Mutating an antibody Fv against a TonB C-terminal domain-containing protein

The target was a TonB C-terminal domain-containing protein from Chromobacteriaceae: MRKTKWLAGLLAAGMAAGAVAAGCSHQEAPDYPLKALRDEVGGVVKVMFQTRADGTVAGIQSADWRQIPPQYRSGFRYEINKALREYRCTPGASLTQEFAFRMEEE

The starting Fv, numbered sequentially along each of its VH and VL chains: VH: QVQLVQSGAEVKKPGASVKVSCKAFGYTFTGYTMHWVRQAPGQGLEWVGWIIPISGITNYAQKFQGRVTMTRDTSISTAYMELSRLRSDDTAVYYCAREANRKYAADIWGQGTMVTVSS VL: DIQMTQSPSSVSASVGDRVTIACRASESIYDRLNWYQQRPGKAPQLLIYAASNLHSGVPSRFSGSGSGTDFTLTINSLQPEDFATYYCQQDGGFQYTFGGGTKLEIK

Modelled complex:
């Protein structure tokens, strides 16, 4: 019997219109929120975020939530923000990142 | 010395617009997010939005969407906030504030600009 | 929007007292809570970031605690210069919001 585990991961990084060409010299996968993990809640979150002159993340501008119920979103937002604060990316850019939170077989 | 210096007090009529400036000294202007915060007389602080000076990208509080425009001129290290279709409840002191990169909190504030809207 | 509720709206205390000020968020913001001090006629100044970290130059009599929805600012030995209004502010959502403020009056 194969073990099943829940994973958080990166699907794609992209650029919003008018942004400098995308690239992050460092990226971080978010931790799986403990409540969502225990309740077997997953889905995909697509965020648009902005970077400063030093390549660090200044803020999330928007998020698109897929299959994640509203009552779990604060935990996912926190873990995504925590991960993004470790990113080092193209300075002064508007970037898009999809985060997948789903069960995969080992 | 690090500081933010704002433009002087403004008196406006309802329906007009106001543009407040905020000039940065003593630090690299494009390196830090700039916030705008207002405070009506005798009231609390209210976040208006932020601008990222290197890119010009903004994020506005929903209450101000459609009425506020934040811009900057990086050649003179100056941020601007313009509020249109003014009404009497827009009377407030308007602050600019620099966000500290790793703290994500506003560590340097301008002196404030009083905007009075009266008929 | 995440609503921030401060209590009390005002408090009177004596020099040397221990004062606590509460801030509650309408949903969990984890540790994404900042505290500011505003003295009369002055711009706000940062006291505490990320719930519990003192900003440089802030006296050690100030402390912050809490996580999730409930946060506290504590002043352990009130000084005359602490007469001010205190604001909490969240940076955990996409929009930033301030609490309504707590005015501290020193007797």
């Amino acid at each position: 019997m194969r073990k099943t585990k829940w994973l958080a991961g990166l699907l794609a990084a992209g650029m919003a219109a008018g942004a400098v060409a995308a690239g992050c010299s460092h990226q971080e996968a978010p931790d799986y929120p403990l409540k969502a993990l225990r309740d077997e809640v997953g889905g995909v979150v697509k965020v648009m975020f902005q970077t400063r002159a030093d390549g660090t993340v200044a803020g999330i501008q928007s998020a698109d939530w897929r299959q994640i119920p509203p009552q779990y979103r604060s935990g996912f937002r926190y873990e995504i923000n925590k991960a993004l604060r470790e990113y080092r990316c193209t300075p002064g850019a508007s970037l898009t990142q999809e985060f997948a939170f789903r069960m995969e077989e080992e | 010395q690090v500081q933010l210096v704002q433009s002087g007090a403004e008196v406006k009529k309802p329906g007009a617009s106001v543009k407040v400036s905020c000039k940065a000294f003593g630090y690299t202007f494009t390196g830090y997010t700039m916030h705008w915060v207002r405070q009506a007389p005798g009231q609390g602080l209210e976040w208006v939005g932020w601008i990222i000076p290197i890119s010009g990208i903004t994020n506005y509080a929903q209450k101000f969407q459609g009425r506020v425009t934040m811009t900057r001129d990086t050649s003179i290290s100056t941020a601007y906030m313009e509020l249109s279709r003014l009404r009497s409840d827009d009377t407030a002191v308007y602050y600019c504030a620099r966000e500290a990169n790793r703290k994500y909190a506003a560590d340097i504030w301008g002196q404030g600009t009083m905007v009075t809207v009266s008929s | 929007d995440i609503q921030m509720t401060q209590s009390p709206s005002s408090v009177s205390a004596s020099v040397g007292d221990r004062v606590t000020i509460a801030c509650r968020a309408s949903e969990s913001i984890y540790d994404r809570l900042n505290w500011y001090q505003q003295r009369p006629g002055k711009a706000p100044q940062l006291l505490i970031y990320a719930a519990s970290n003192l900003h440089s130059g802030v006296p050690s009599r100030f402390s912050g605690s809490g996580s999730g929805t409930d946060f506290t600012l504590t002043i352990n030995s009130l000084q005359p210069e602490d007469f001010a209004t205190y604001y909490c502010q969240q940076d955990g959502g996409f929009q930033y919001t301030f609490g309504g403020g707590t005015k501290l009056e020193i007797k």

All structures and binding outcomes here were computed predictions, not laboratory measurements.

Trial 1. VL Y30S put a small polar residue in CDR-L1, where the tyrosine had rested against the target's G75 and Y78. The predicted effect on affinity was strongly detrimental, and the starting design remained the running best. The variant could not be placed reliably on the target, probably because serine was too small to cover the surface under the ring.

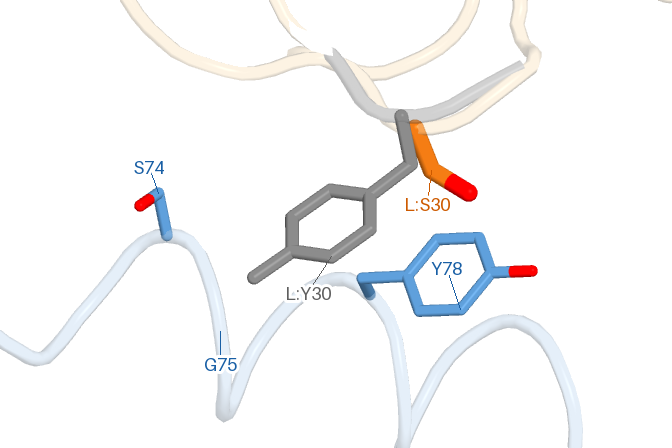
VL Y30S laid onto the earlier pose near target S74, G75 and Y78, with the old side chain gray, the new one orange and target residues blue. Only one of the repeated predictions is pictured each time, with dashes for its possible hydrogen bonds; a bond that most other predictions lack is treated as absent in the text.

Trial 2. VH I57S replaced a CDR-H2 isoleucine that lay against the target's Q50. With this mutation, the Fv was predicted to bind much like the running best, so it was not kept. Serine still touched Q50 and added a hydrogen bond to it, while VH I54 gained contact with target R52. The polar bond may have offset the loss of hydrophobic bulk.

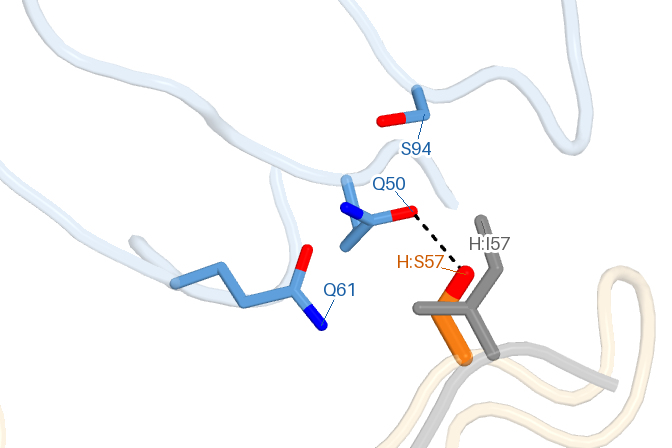
VH I57S beside target Q50, Q61 and S94.

Trial 3. VL R32K exchanged one positive residue for another in CDR-L1. The arginine had leaned on the target's Y78, close to its similarly charged R85. With lysine, binding was expected to be poorer, and arginine stayed. No dependable pose emerged, but arginine's flat guanidinium group may have suited the aromatic ring better than lysine's compact amine.

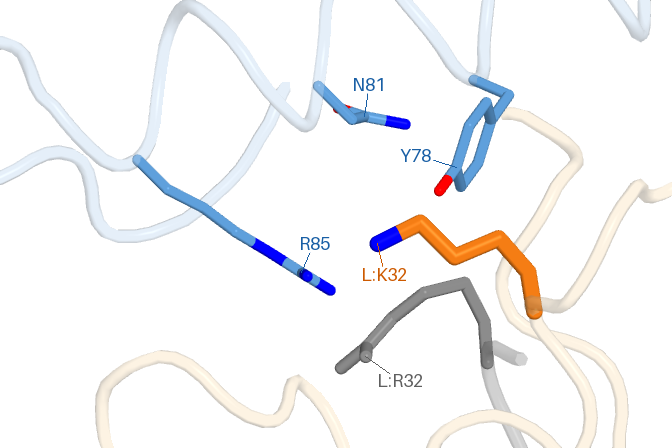
VL R32K with target Y78, N81 and R85.

Trial 4. VH N59P introduced proline at a CDR-H2 position that only grazed the target's I60. Under this mutation, modelled binding was essentially unaffected, and the running best stood. Proline brushed target Q61 instead. Neither residue engaged much of the target, which probably explained the indifference.

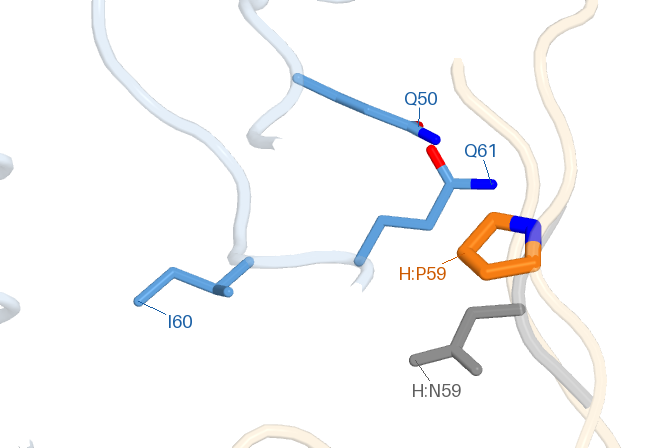
VH N59P near target Q50, I60 and Q61.

Trial 5. VL Y30F removed just the hydroxyl from the tyrosine lying on target G75 and Y78. Relative to the running best, the variant was predicted to bind about the same, and it was not adopted. Phenylalanine preserved those contacts and also reached target S74. Together with the serine result, this suggested that the ring mattered and the hydroxyl was dispensable.

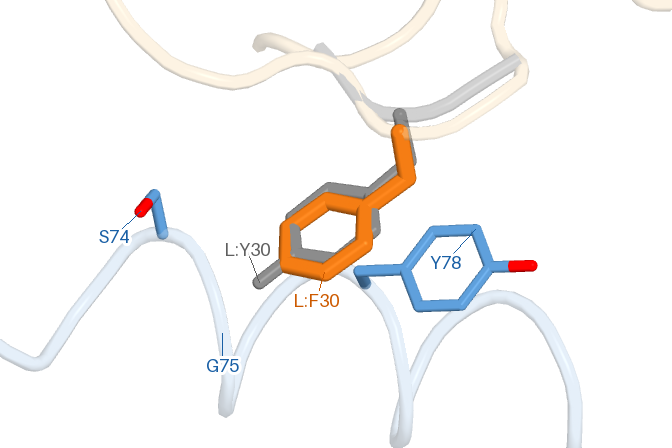
VL Y30F beside target S74, G75 and Y78.

Trial 6. VH G31S added a small side chain in CDR-H1, where glycine had skimmed the target's R52 and A53. No real effect on affinity was predicted, so the running best was unchanged. Serine made the same faint contacts. Elsewhere, VH I54 met target R52 while VH W50 came away from target Q50, shifts that may have cancelled out.

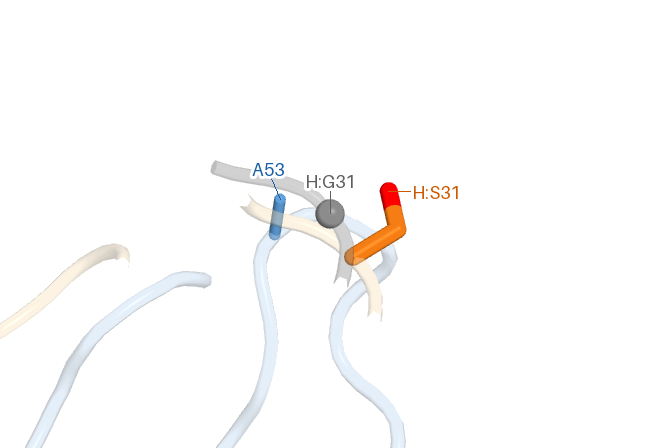
VH G31S next to target A53.

Trial 7. VH Y104F altered a CDR-H3 tyrosine that hydrogen-bonded to the backbone of target V57 and pressed against target R85. This variant was modelled as binding about as tightly as the running best and was set aside. The ring stayed on R85 without the hydrogen bond, suggesting that the bond had added little. Again VH I54 gained contact with target R52, and VH W50 lost it with target Q50.

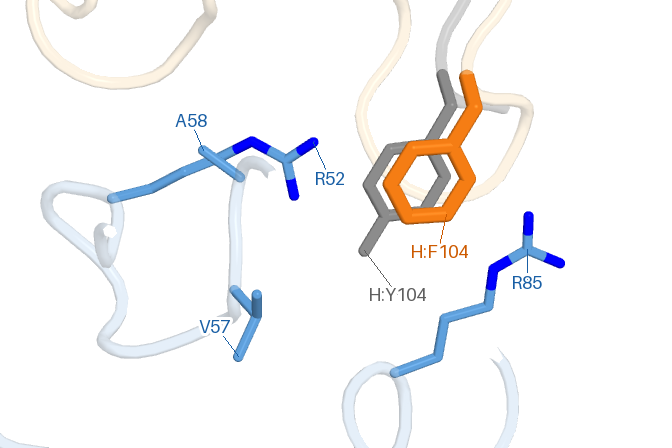
VH Y104F among target R52, V57, A58 and R85.

Trial 8. VH T33E placed a negative charge in CDR-H1, where threonine had lightly touched the target's R52 and A58. With glutamate there, binding was expected to be poorer, and the mutation was dropped. The complex was too uncertain to read contacts from. Since VH E99 already formed a salt bridge with R52, another acid may have brought crowding and repulsion.

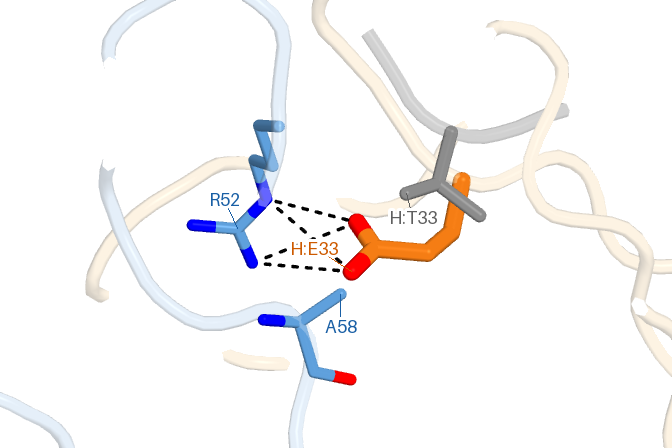
VH T33E near target R52 and A58.

Trial 9. VH I54L moved the branch point of a CDR-H2 side chain nestled against target A53 and G92. Under this mutation, predicted binding was worse, so isoleucine remained. The variant had no well-defined pose. Because these side chains are alike in size and hydrophobicity, shape was the likely cause.

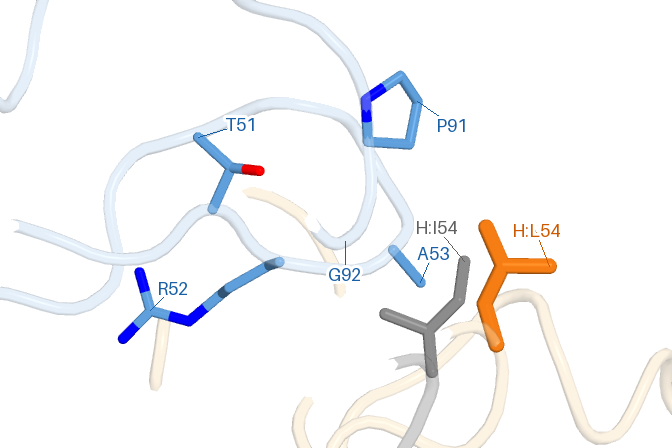
VH I54L with target T51, R52, A53, P91 and G92.

Trial 10. VH W50Y substituted a smaller aromatic residue for the CDR-H2 tryptophan that sat against target Q50. Relative to the running best, it was predicted to bind better, and it was carried forward. Tyrosine only brushed target A58 and G59, but VH T33 gained a hydrogen bond to target R52. The smaller ring may have let neighboring residues settle more favorably.

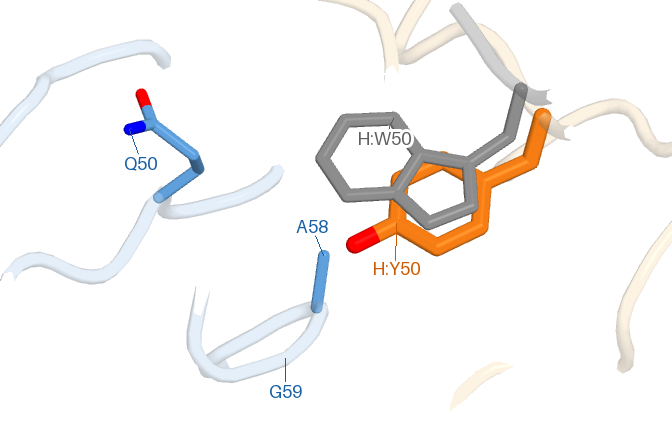
VH W50Y beside target Q50, A58 and G59.

Trial 11. VH T33D put a short acid in place of the threonine that now hydrogen-bonded to target R52. The computed effect on affinity was severely detrimental, and threonine was retained. No trustworthy pose was found. Both acids had now fared badly here, which pointed to negative charge more than length as the problem, despite the nearby arginine.

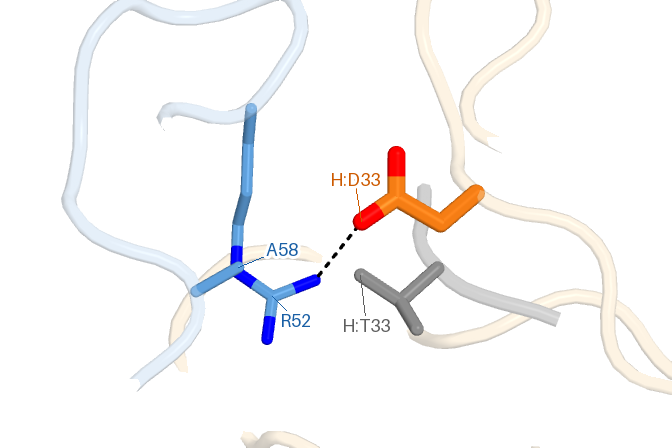
VH T33D near target R52 and A58.

Trial 12. VL R32D reversed the charge of an arginine that now lay against both Y78 and the positive R85 of the target. This Fv was predicted to bind far more loosely and was discarded. Without a reliable pose, there was no evidence of a new salt bridge. As with lysine, losing arginine's long reach and flat tip probably hurt, apparently outweighing any relief from repulsion.

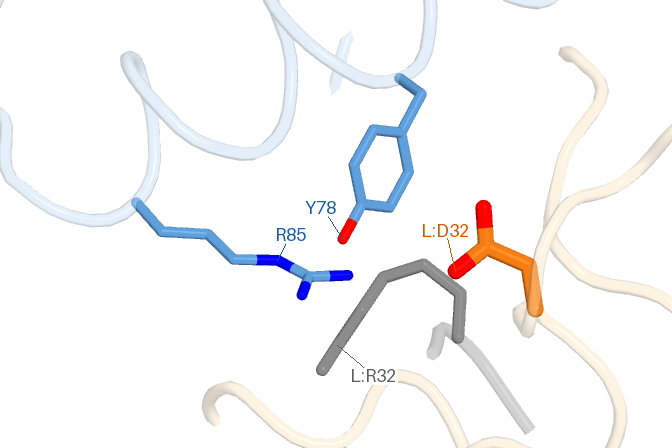
VL R32D with target Y78 and R85.

Trial 13. VH R102V put a short hydrophobic residue in CDR-H3, replacing an arginine whose only notable target neighbor was the like-charged R88. With valine, binding was expected to be much poorer, and the running best held. The variant's placement was uncertain, and the earlier contacts did not explain the loss. Valine's branching near the backbone might have altered the loop's shape.

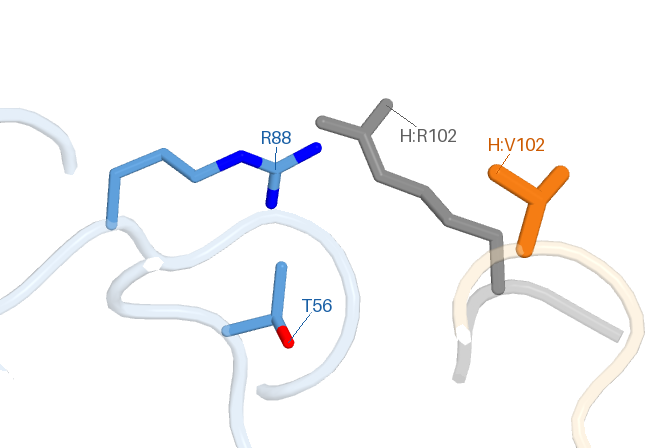
VH R102V laid onto the earlier pose, near target T56 and R88.

Trial 14. VL G93L added a hydrophobic side chain to CDR-L3, where glycine had scarcely reached target R77. Under this mutation, predicted binding was better, and the variant became the running best. Leucine nestled among target V57, G59, I60, N81, L84 and R85, and its backbone hydrogen-bonded to that of I60. VH Y50 settled onto target A58 and G59, hydrogen-bonding to the latter's backbone. Meanwhile, VH T33 and VH N101 lost their hydrogen bonds to target R52, and VL Y30 left target G75. Covering a largely hydrophobic patch probably outweighed those losses.

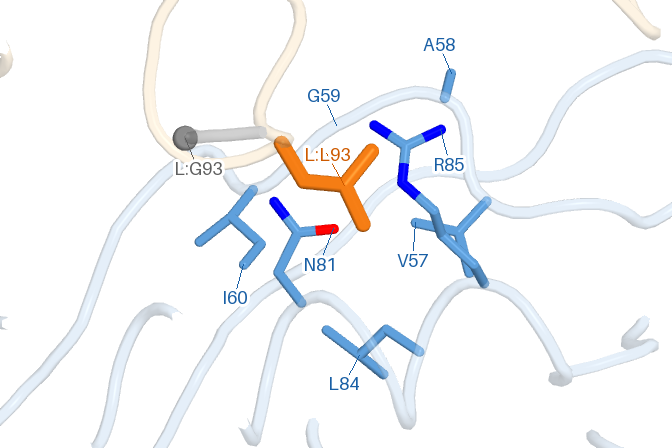
VL G93L, with the old binder laid onto the new pose, among target V57, A58, G59, I60, N81, L84 and R85.

Trial 15. VH G31S returned, this time on a design whose glycine grazed only target A53. Relative to the running best, it was predicted to bind better, and it was kept. Serine also just grazed A53, while VH I52 eased off target Q50 and VH Y104 off target R85. These contacts did not explain the gain, though the contrast with trial 6 suggested that the effect depended on the mutations adopted in between.

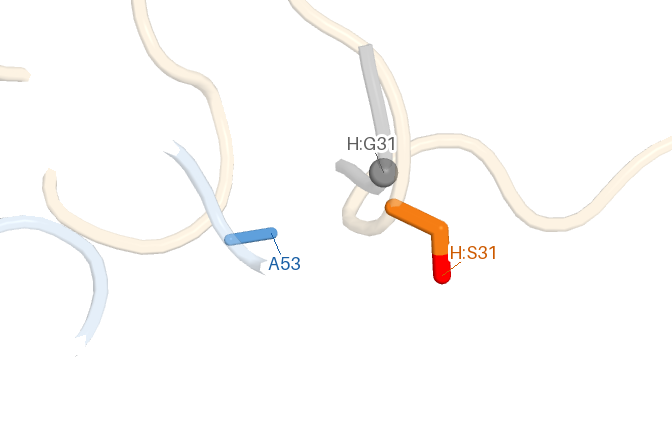
VH G31S beside target A53.

Trial 16. VH I57L reshaped the CDR-H2 side chain that now rested on target Q50, A93 and S94. No appreciable effect on affinity was predicted, and isoleucine stayed. Leucine touched the same residues. With serine also tolerated earlier, this position seemed to demand no exact fit.

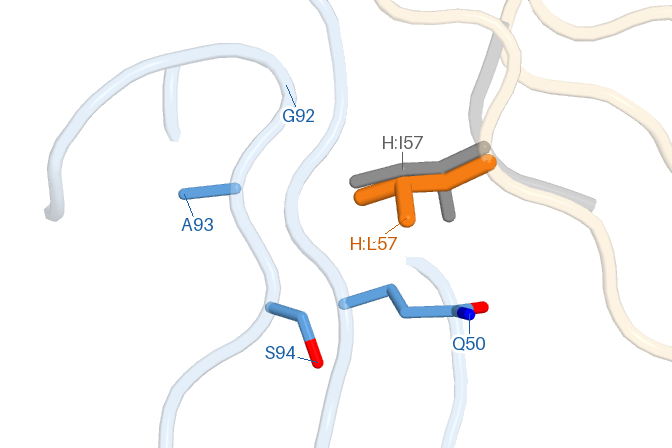
VH I57L with target Q50, G92, A93 and S94.

Trial 17. VH I52L changed a CDR-H2 isoleucine in glancing contact with target Q50, T51, R52, A53, A58 and G92. The variant was predicted to bind more loosely and was not kept. Leucine pressed more firmly on A58 alone. Isoleucine's shape may have matched the surrounding surface better, even though each of its contacts was light.

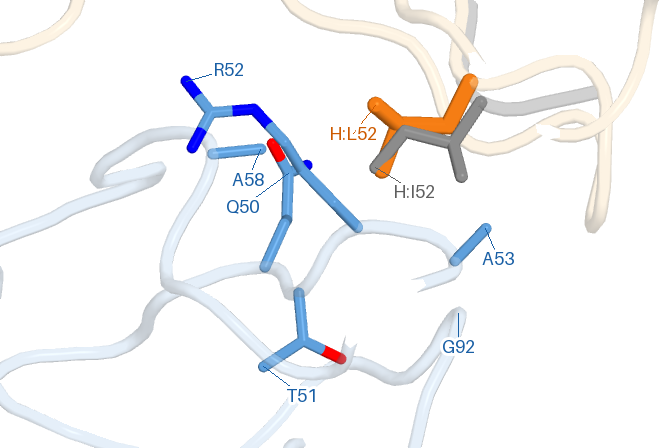
VH I52L among target Q50, T51, R52, A53, A58 and G92.

Trial 18. VH N101P put proline into CDR-H3 at an asparagine that no longer had any consistent contact with the target. With this mutation, binding was expected to be poorer, so the running best stood. Proline lightly touched target D54, and VH R102 came close to the positive R88 of the target. A constrained backbone may have pushed those like charges together.

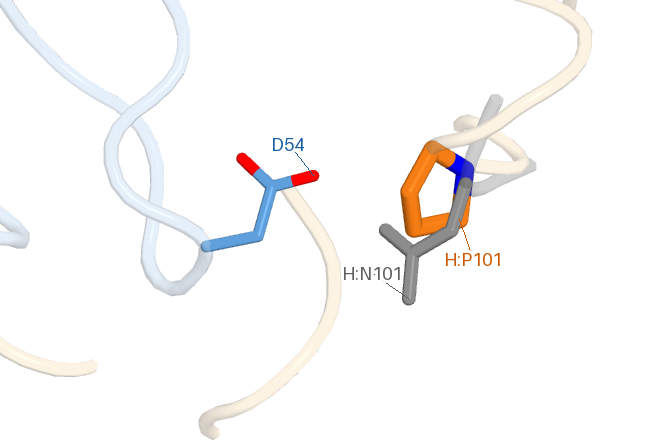
VH N101P next to target D54.

The overall best design came from trial 15 and carried VH G31S, VH W50Y and VL G93L. It had a confidently modelled interface and was predicted to bind far better than the starting Fv.

Its sequence: VH: QVQLVQSGAEVKKPGASVKVSCKAFGYTFTSYTMHWVRQAPGQGLEWVGYIIPISGITNYAQKFQGRVTMTRDTSISTAYMELSRLRSDDTAVYYCAREANRKYAADIWGQGTMVTVSS VL: DIQMTQSPSSVSASVGDRVTIACRASESIYDRLNWYQQRPGKAPQLLIYAASNLHSGVPSRFSGSGSGTDFTLTINSLQPEDFATYYCQQDGLFQYTFGGGTKLEIK

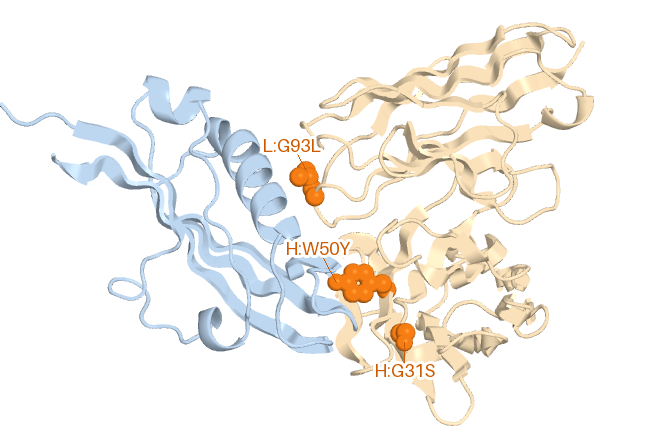
The whole final complex, with the target pale blue, the binder pale orange and the side chains that differ from the start as orange spheres.

So what did this target want from a binder? The predictions favored hydrophobic bulk in CDR-L3, facing the patch formed by target V57 to I60 and the helix bearing N81, L84 and R85. In the final model, VL F94 covered that patch and VL L93 touched N81, a different arrangement from trial 14, so the leucine's exact role was uncertain. VL Y96 added a hydrogen bond to the backbone of target A58.

Along the helix, the predictions favored an aromatic ring at VL 30 against target Y78, and arginine at VL 32, which ended up against target R85. Salt bridges joined VL E27 to target R77, VL D91 to target R85 and, on the strand, VH E99 to target R52, though no trial tested those acids.

In VH, the predictions preferred tyrosine to tryptophan at 50, where it finally hydrogen-bonded to target Q50 and the backbone of G59. They also favored isoleucine at VH 52 and 54, and serine at VH 31 once the other mutations were present. VH 57, 59 and 104 tolerated the substitutions tried.

The changes to avoid were serine at VL 30, lysine or aspartate at VL 32, acids at VH 33, leucine at VH 52 or 54, proline at VH 101 and valine at VH 102. Charge alone was a poor guide: neither adding an acid nor removing a positive charge beside the target's arginines improved predicted binding.